The target was the bacterial RNA-binding protein Hfq.

Target sequence: MPFKLQETFLNTARKQRIRVSIYLVNGIRLQGRIRSFDTYTILLDDGRNQTLVFKHAITTIIPSERIEFKFLGGGEEQQGAEAGTQTAEGEIDPNAL

Starting minibinder sequence: SNEDEITIEELKSLSPELREKALKLLKKYSPNYEQDKKILEEAFKEGDISKIAGIIATAEMAKEQQ

Folding the sequences together gives this model.
Amino acid sequence: MPFKLQETFLNTARKQRIRVSIYLVNGIRLQGRIRSFDTYTILLDDGRNQTLVFKHAITTIIPSERIEFKFLGGGEEQQGAEAGTQTAEGEIDPNAL
Amino acid sequence: SNEDEITIEELKSLSPELREKALKLLKKYSPNYEQDKKILEEAFKEGDISKIAGIIATAEMAKEQQ
């Protein structure tokens, strides 16, 4: 239950395919879409490469587009989004990384 | 139940208390507070809830990693 806004933000950005900029503590800036995430990591995809980013290395995440907040607060699992198929874009299993 | 906790409802409604809670969270946990404060305040002026959410979510990540 703590950190619920973080989970909602990451899930919403992932589901809506929002491009984000991730600024790292070492001064590097990454850009792409969130493919998946778990407690410690975010998988970022820029169309060419997938980068696994550790949350402890992040200073700021800035969305490059506006997120549609009409879905915020209701999407804990989002299985009702027509898909029914979880294997490609489902919840991150920590063991599956 | 925690006065420092920012809820989804506060973000969606852009509640009057949100600004103070967000700044308090950034001051405690943001590794780059002055820059994040500037961006946050500009996002409030623009009503850019997406940027506000991103900045708050990142501060929560920093809190979790402590």
């Amino acid at each position: 239950m703590p950190f619920k806004l973080q989970e909602t933000f990451l899930n919403t950005a992932r589901k809506q395919r929002i491009r984000v900029s991730i600024y790292l503590v070492n001064g590097i800036r990454l850009q792409g879409r969130i493919r998946s995430f778990d407690t410690y990591t975010i998988l970022l995809d820029d169309g060419r490469n997938q980068t696994l980013v550790f949350k402890h290395a992040i200073t700021t995440i800035i969305p490059s587009e506006r997120i549609e907040f009409k879905f915020l607060g209701g999407g804990e699992e989002q299985q009702g989004a027509e898909a029914g198929t979880q294997t490609a874009e489902g919840e991150i299993d920590p063991n599956a990384l | 139940s925690n006065e420092d906790e920012i809820t989804i409802e506060e973000l969606k409604s852009l509640s009057p208390e949100l600004r103070e809670k967000a700044l308090k969270l950034l001051k405690k946990y943001s590794p780059n507070y002055e820059q994040d404060k500037k961006i946050l305040e500009e996002a409030f002026k623009e009503g850019d809830i997406s940027k506000i959410a991103g900045i708050i979510a990142t501060a929560e990540m920093a809190k979790e990693q402590q």

All structures and effects on binding described here were computed, and none were measured.

The first design made the binder swap E64Y and ranked far lower than the starting sequence. E64, on helix 4, had formed a hydrogen bond with Hfq Q6, whereas the tyrosine lay against Hfq F3 and made no such bond. The aromatic contact was apparently a poor trade for the polar one. The starting sequence remained the parent, meaning the best design so far and the basis for the next.

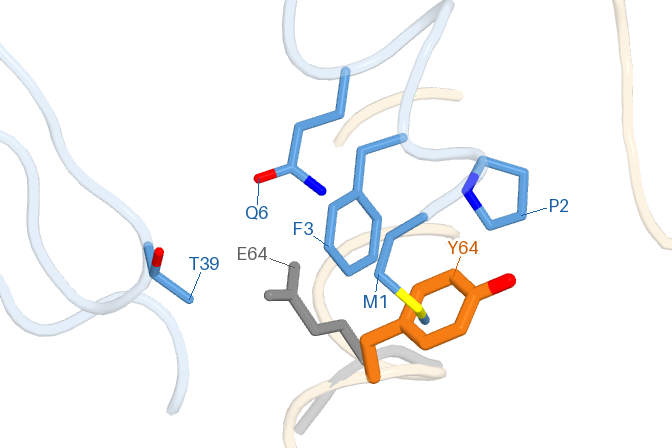
E64Y near Hfq F3 and Q6, with the old side chain in gray, the new one in orange and target residues in blue. These views use one predicted model apiece and draw its polar contacts as dashes; only those that persist from model to model count as bonds in the text.

I8N, on helix 1, was predicted to diminish binding. The isoleucine had rested against T8 and L72 of the target, but the asparagine only grazed target F3 and T8. A polar amide is ill suited to covering a leucine, so the loss of hydrophobic contact was the likely cause. The binder kept I8.

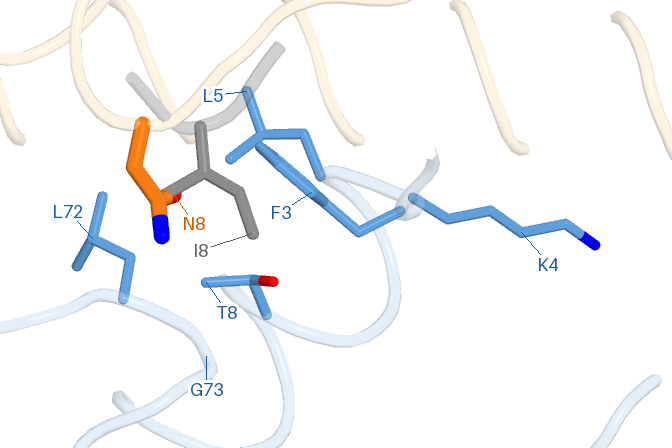
I8N shown with Hfq F3, L5, T8 and L72.

A design pairing D48E with Q65F ranked lower than the parent. Binder position 48, in a loop, made no consistent contact with Hfq as either acid. On helix 4, F65 retained the glutamine's contacts with Hfq K55 and H56 and added Hfq Y40, while binder E9 gained a contact with Hfq L72. These added contacts did not explain the drop, and neither swap could be blamed alone.

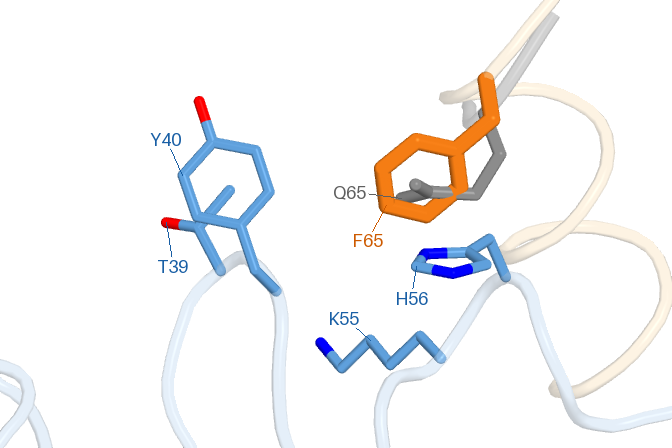
Q65F beside Hfq T39, Y40, K55 and H56.

With G54M, the design ranked far lower. The glycine, on helix 4, had been in faint contact with Hfq F9, I61 and P63, and the methionine version could not be placed on the target with confidence. Because glycine has no side chain, it lets a helix approach another surface closely, and there was probably no room here for a methionine.

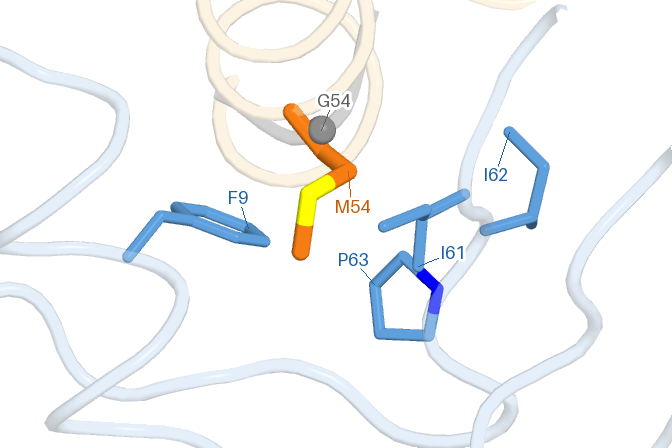
G54M among Hfq F9, I61, I62 and P63.

Together, S50N and K51M on helix 4 were predicted to diminish binding. S50 had sat against Hfq I67 and hydrogen-bonded to its backbone. N50 did neither and met Hfq F69 instead, while binder I49 and A53 lost their contacts with that ring. M51 lay along Hfq I62, as the lysine had. The contact changes pointed toward position 50, although the two swaps were not tested separately. Both were dropped.

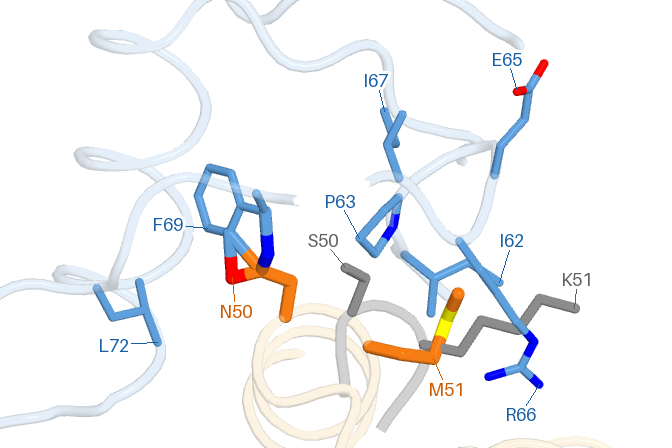
S50N and K51M with Hfq I62, I67 and F69.

T58A, also on helix 4, ranked higher than the parent. The alanine stayed against Hfq T60 but gave up the threonine's hydrogen bond to the backbone of Hfq I61, and the bond from binder D36 to Hfq T60 disappeared too. In exchange, binder K12 reached Hfq F71, binder P31 reached Hfq V25, and binder N32 reached Hfq T59. The smaller side chain may have let the binder settle more comfortably against the target strand, outweighing the lost bonds. This design became the parent.

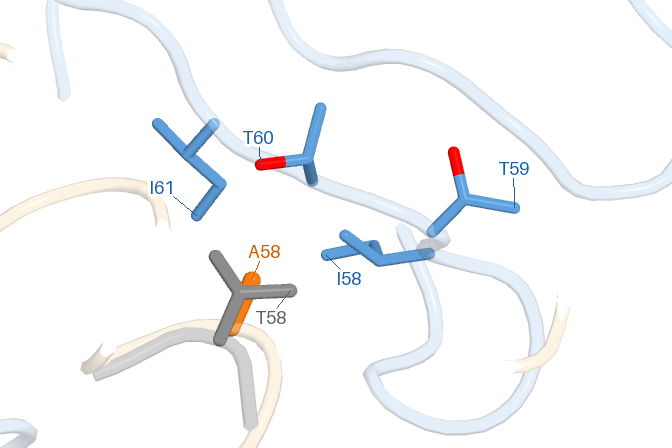
T58A next to Hfq I58, T59, T60 and I61.

Combining E5R with E60L gave a design that ranked far lower. Binder E5, in a loop, had only brushed Hfq K4, while E60 on helix 4 had leaned on Hfq Q6 and hydrogen-bonded to its backbone. No reliable complex was predicted after the swaps. A leucine side chain cannot form that bond, and an arginine near a lysine could be repelled, so either change may have contributed.

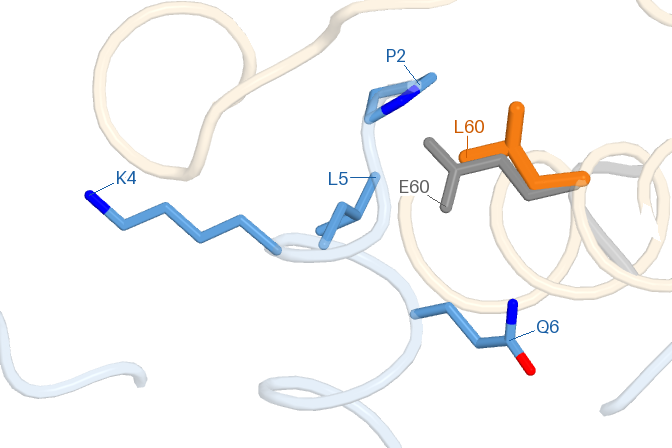
E60L alongside Hfq K4, L5 and Q6.

The helix 4 swaps I55V and M61I were predicted to boost binding. I55 had pressed against Hfq I62, but V55 only skimmed target residues T60 to I62. M61 had touched Hfq Q6, L10, I42, K55 and I61, of which the new isoleucine kept Q6 and K55. Elsewhere, binder K12 gained a hydrogen bond to the backbone of Hfq F69. The thinner local contacts did not account for the gain, though shorter side chains might have eased the overall fit. Both swaps passed into the new parent, with their separate effects unknown.

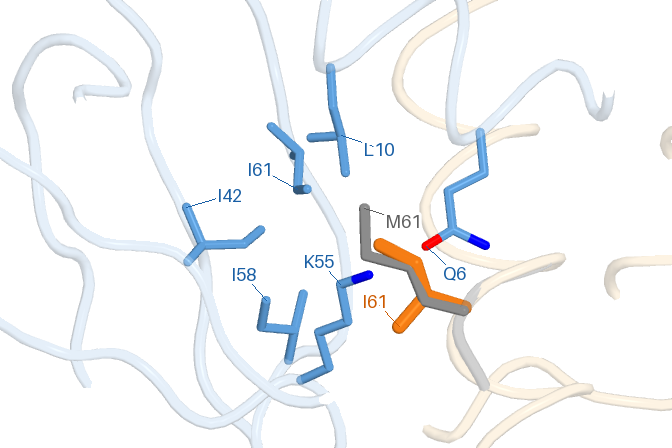
Binder swap M61I with Hfq Q6, L10, I42, K55 and I61.

S50M ranked far lower than this parent. The serine's contact and backbone hydrogen bond with Hfq I67 vanished, and the methionine lay against Hfq F9 and F69. Binder K12 lost its hydrogen bond to Hfq F69, binder A53 lost contact with the same residue, and binder Q65 lost a hydrogen bond to the backbone of Hfq T39. Taken with the earlier design containing S50N, this suggested that the site suited a small hydrogen-bonding side chain, and that larger ones disturbed the fit around the target's F69.

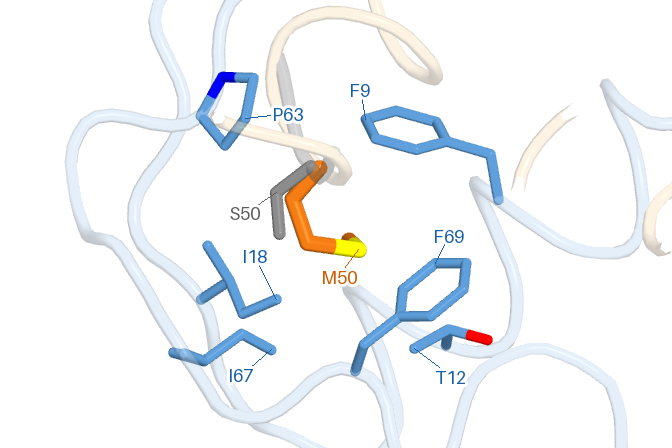
S50M near Hfq F9, I67 and F69, with the old binder laid onto the new pose.

A design carrying I8F and V55S was predicted to diminish binding. F8 kept the isoleucine's contacts with Hfq L5, T8 and F69 and also reached Hfq L72. S55, like the valine, made only glancing contact with the target strand. Binder K51 picked up Hfq P63, but binder L11 came away from Hfq F69. The bulkier ring may have displaced its neighbor, or the serine may have made helix 4 less stable. Neither swap was retained.

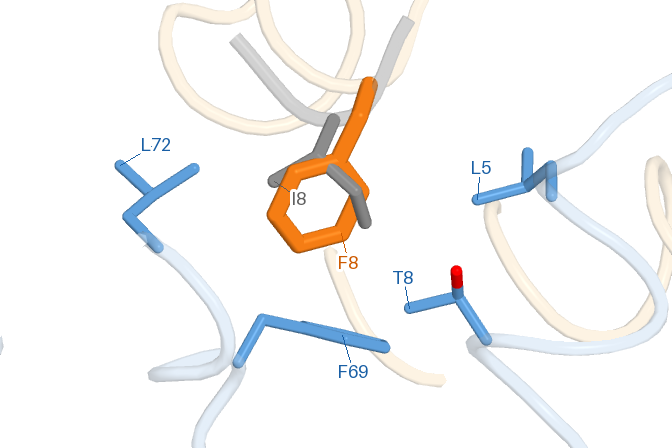
I8F among Hfq L5, T8, F69 and L72.

I56V left the ranking about the same. Both isoleucine and valine at this helix 4 position sat against Hfq L5, and although binder I49 lost its contact with Hfq F69, there was no clear cost. A slightly smaller hydrophobic side chain seemed sufficient to meet the leucine. The parent kept I56.

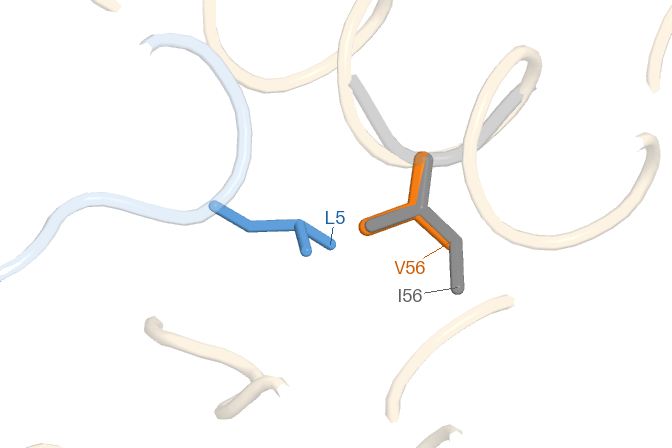
I56V beside Hfq L5.

When K51Y and E60Y were made together, the design ranked far lower. In the parent, K51 had lain against Hfq I62, and E60 had contacted Hfq L5 and Q6 and hydrogen-bonded to the backbone of both. The prediction with two tyrosines was too uncertain to read new contacts from. A carboxylate is a good partner for backbone NH groups, and both designs that removed E60 fared badly, but each carried another swap, so its importance remained an inference.

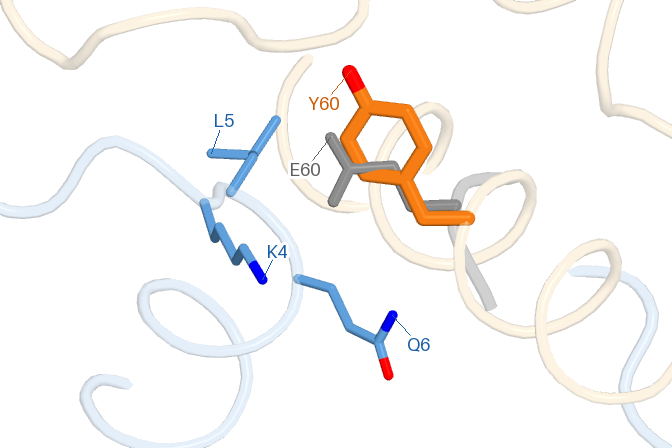
E60Y shown with Hfq K4, L5 and Q6.

K12M with E64D ranked higher than the parent. On helix 1, M12 stayed against Hfq F69 but lacked the lysine's hydrogen bond to its backbone. On helix 4, D64 preserved both the salt bridge to Hfq K4 and the hydrogen bond to Hfq Q6. Methionine may have been a better companion for the aromatic ring, or the shorter acid may have held the same partners with less flexibility to lose. The contacts could not settle which mattered, and both swaps were carried forward.

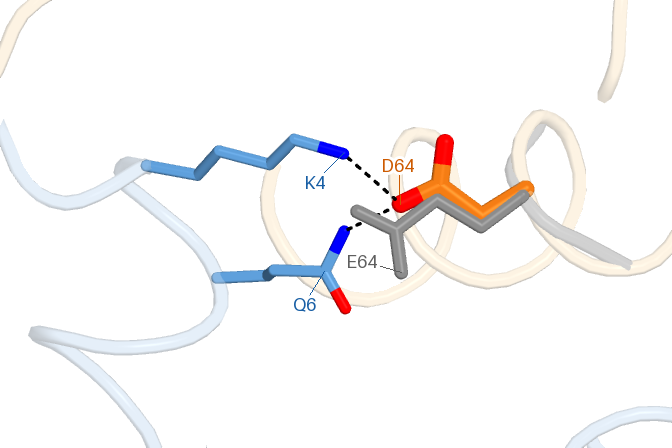
E64D next to Hfq K4 and Q6.

The pair E5M and A58H was predicted to diminish binding sharply. Binder E5 had been at the fringe of Hfq K4, and A58 had rested on Hfq T60. After the swaps, the binder had no dependable placement on the target. Since alanine had outranked threonine at position 58, crowding of the target strand by the still larger histidine was a plausible cause, although a role for E5M could not be excluded.

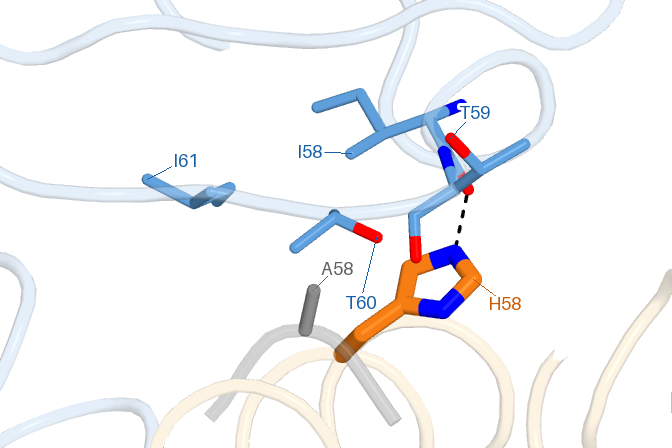
A58H alongside Hfq I58, T59, T60 and I61.

G54Y ranked far lower than the parent. The glycine had lightly touched Hfq F9, T60, I61 and P63, and the tyrosine design, like the methionine one before it, yielded no trustworthy complex. This strengthened the inference that the glycine's sparse contacts marked a tight approach, with little space to fill.

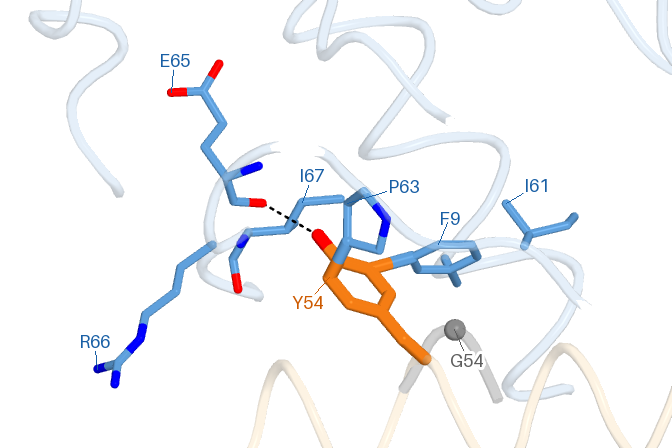
G54Y with Hfq F9, I61, P63 and I67.

Making A53W and G54L side by side also gave a design that ranked far lower. A53 had been tucked against Hfq F9 and F69, with G54 just reaching Hfq F9 and the nearby strand. The new design could not be positioned reliably. Bulk at position 54 might have been enough to cause this, so the result said little about the tryptophan itself.

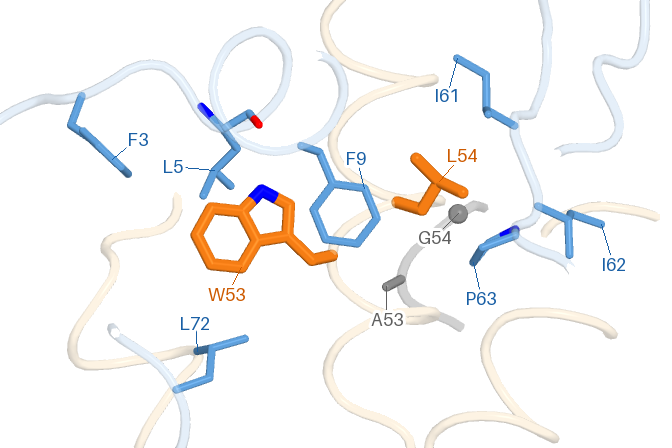
A53W and G54L near Hfq L5, F9, I61 and P63.

D36S with I56V ranked about level with the parent. D36, on helix 3, had only slight contact with Hfq T59 and T60, and the same held for the serine. V56 again met Hfq L5, as the isoleucine did. The nearly unchanged contacts matched the outcome, and neither swap was adopted.

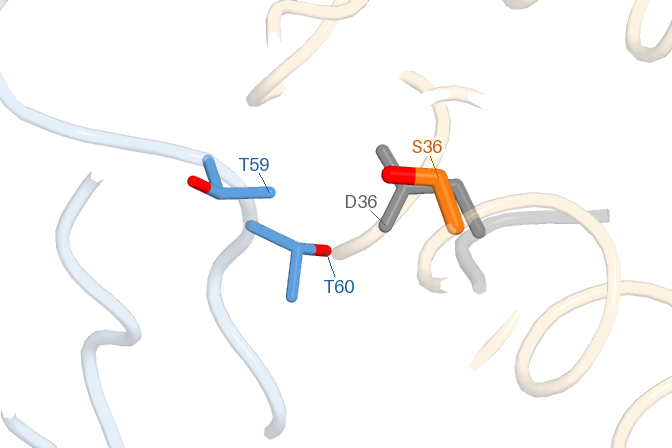
D36S beside Hfq T59 and T60.

The best design overall carried K12M, I55V, T58A, M61I and E64D. It ranked far higher than the starting minibinder, and its interface was predicted with confidence.

Final sequence: SNEDEITIEELMSLSPELREKALKLLKKYSPNYEQDKKILEEAFKEGDISKIAGVIAAAEIAKDQQ

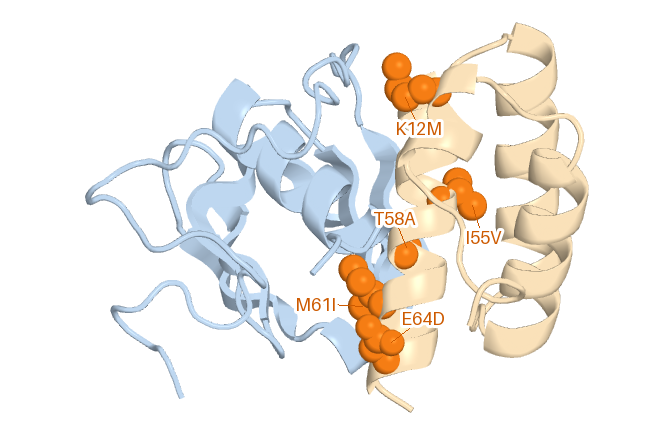
The final complex, with Hfq in pale blue, the binder in pale orange and the side chains that differ from the start as orange spheres.

Overall, the predictions favored a binder that laid helix 4 close against Hfq using small side chains: A53 and A57 against target F9, and G54 and A58 facing the target strand from T60 to P63. Hydrophobic residues surrounded this center. Binder I8, M12 and I49 covered target F69, while binder I6, L11 and I56 covered target L5, with valine serving about as well at position 56. Binder I61, introduced together with V55, lay against target Q6 and K55.

The favored polar contacts were a serine at binder position 50 for the backbone of Hfq I67, a glutamate at 60 for the backbone of Hfq Q6, an acid at 64 for Hfq K4 and Q6, and a glutamine at 65 for the backbone of Hfq T39. Single swaps argued against bulk at binder position 54, methionine at 50, tyrosine at 64 and asparagine at 8. Paired swaps argued, less directly, against enlarging position 58 or replacing E60. Extra contacts alone did not ensure a higher rank, and predicted binding was best when the middle of helix 4 stayed compact and the polar contacts toward its ends were preserved.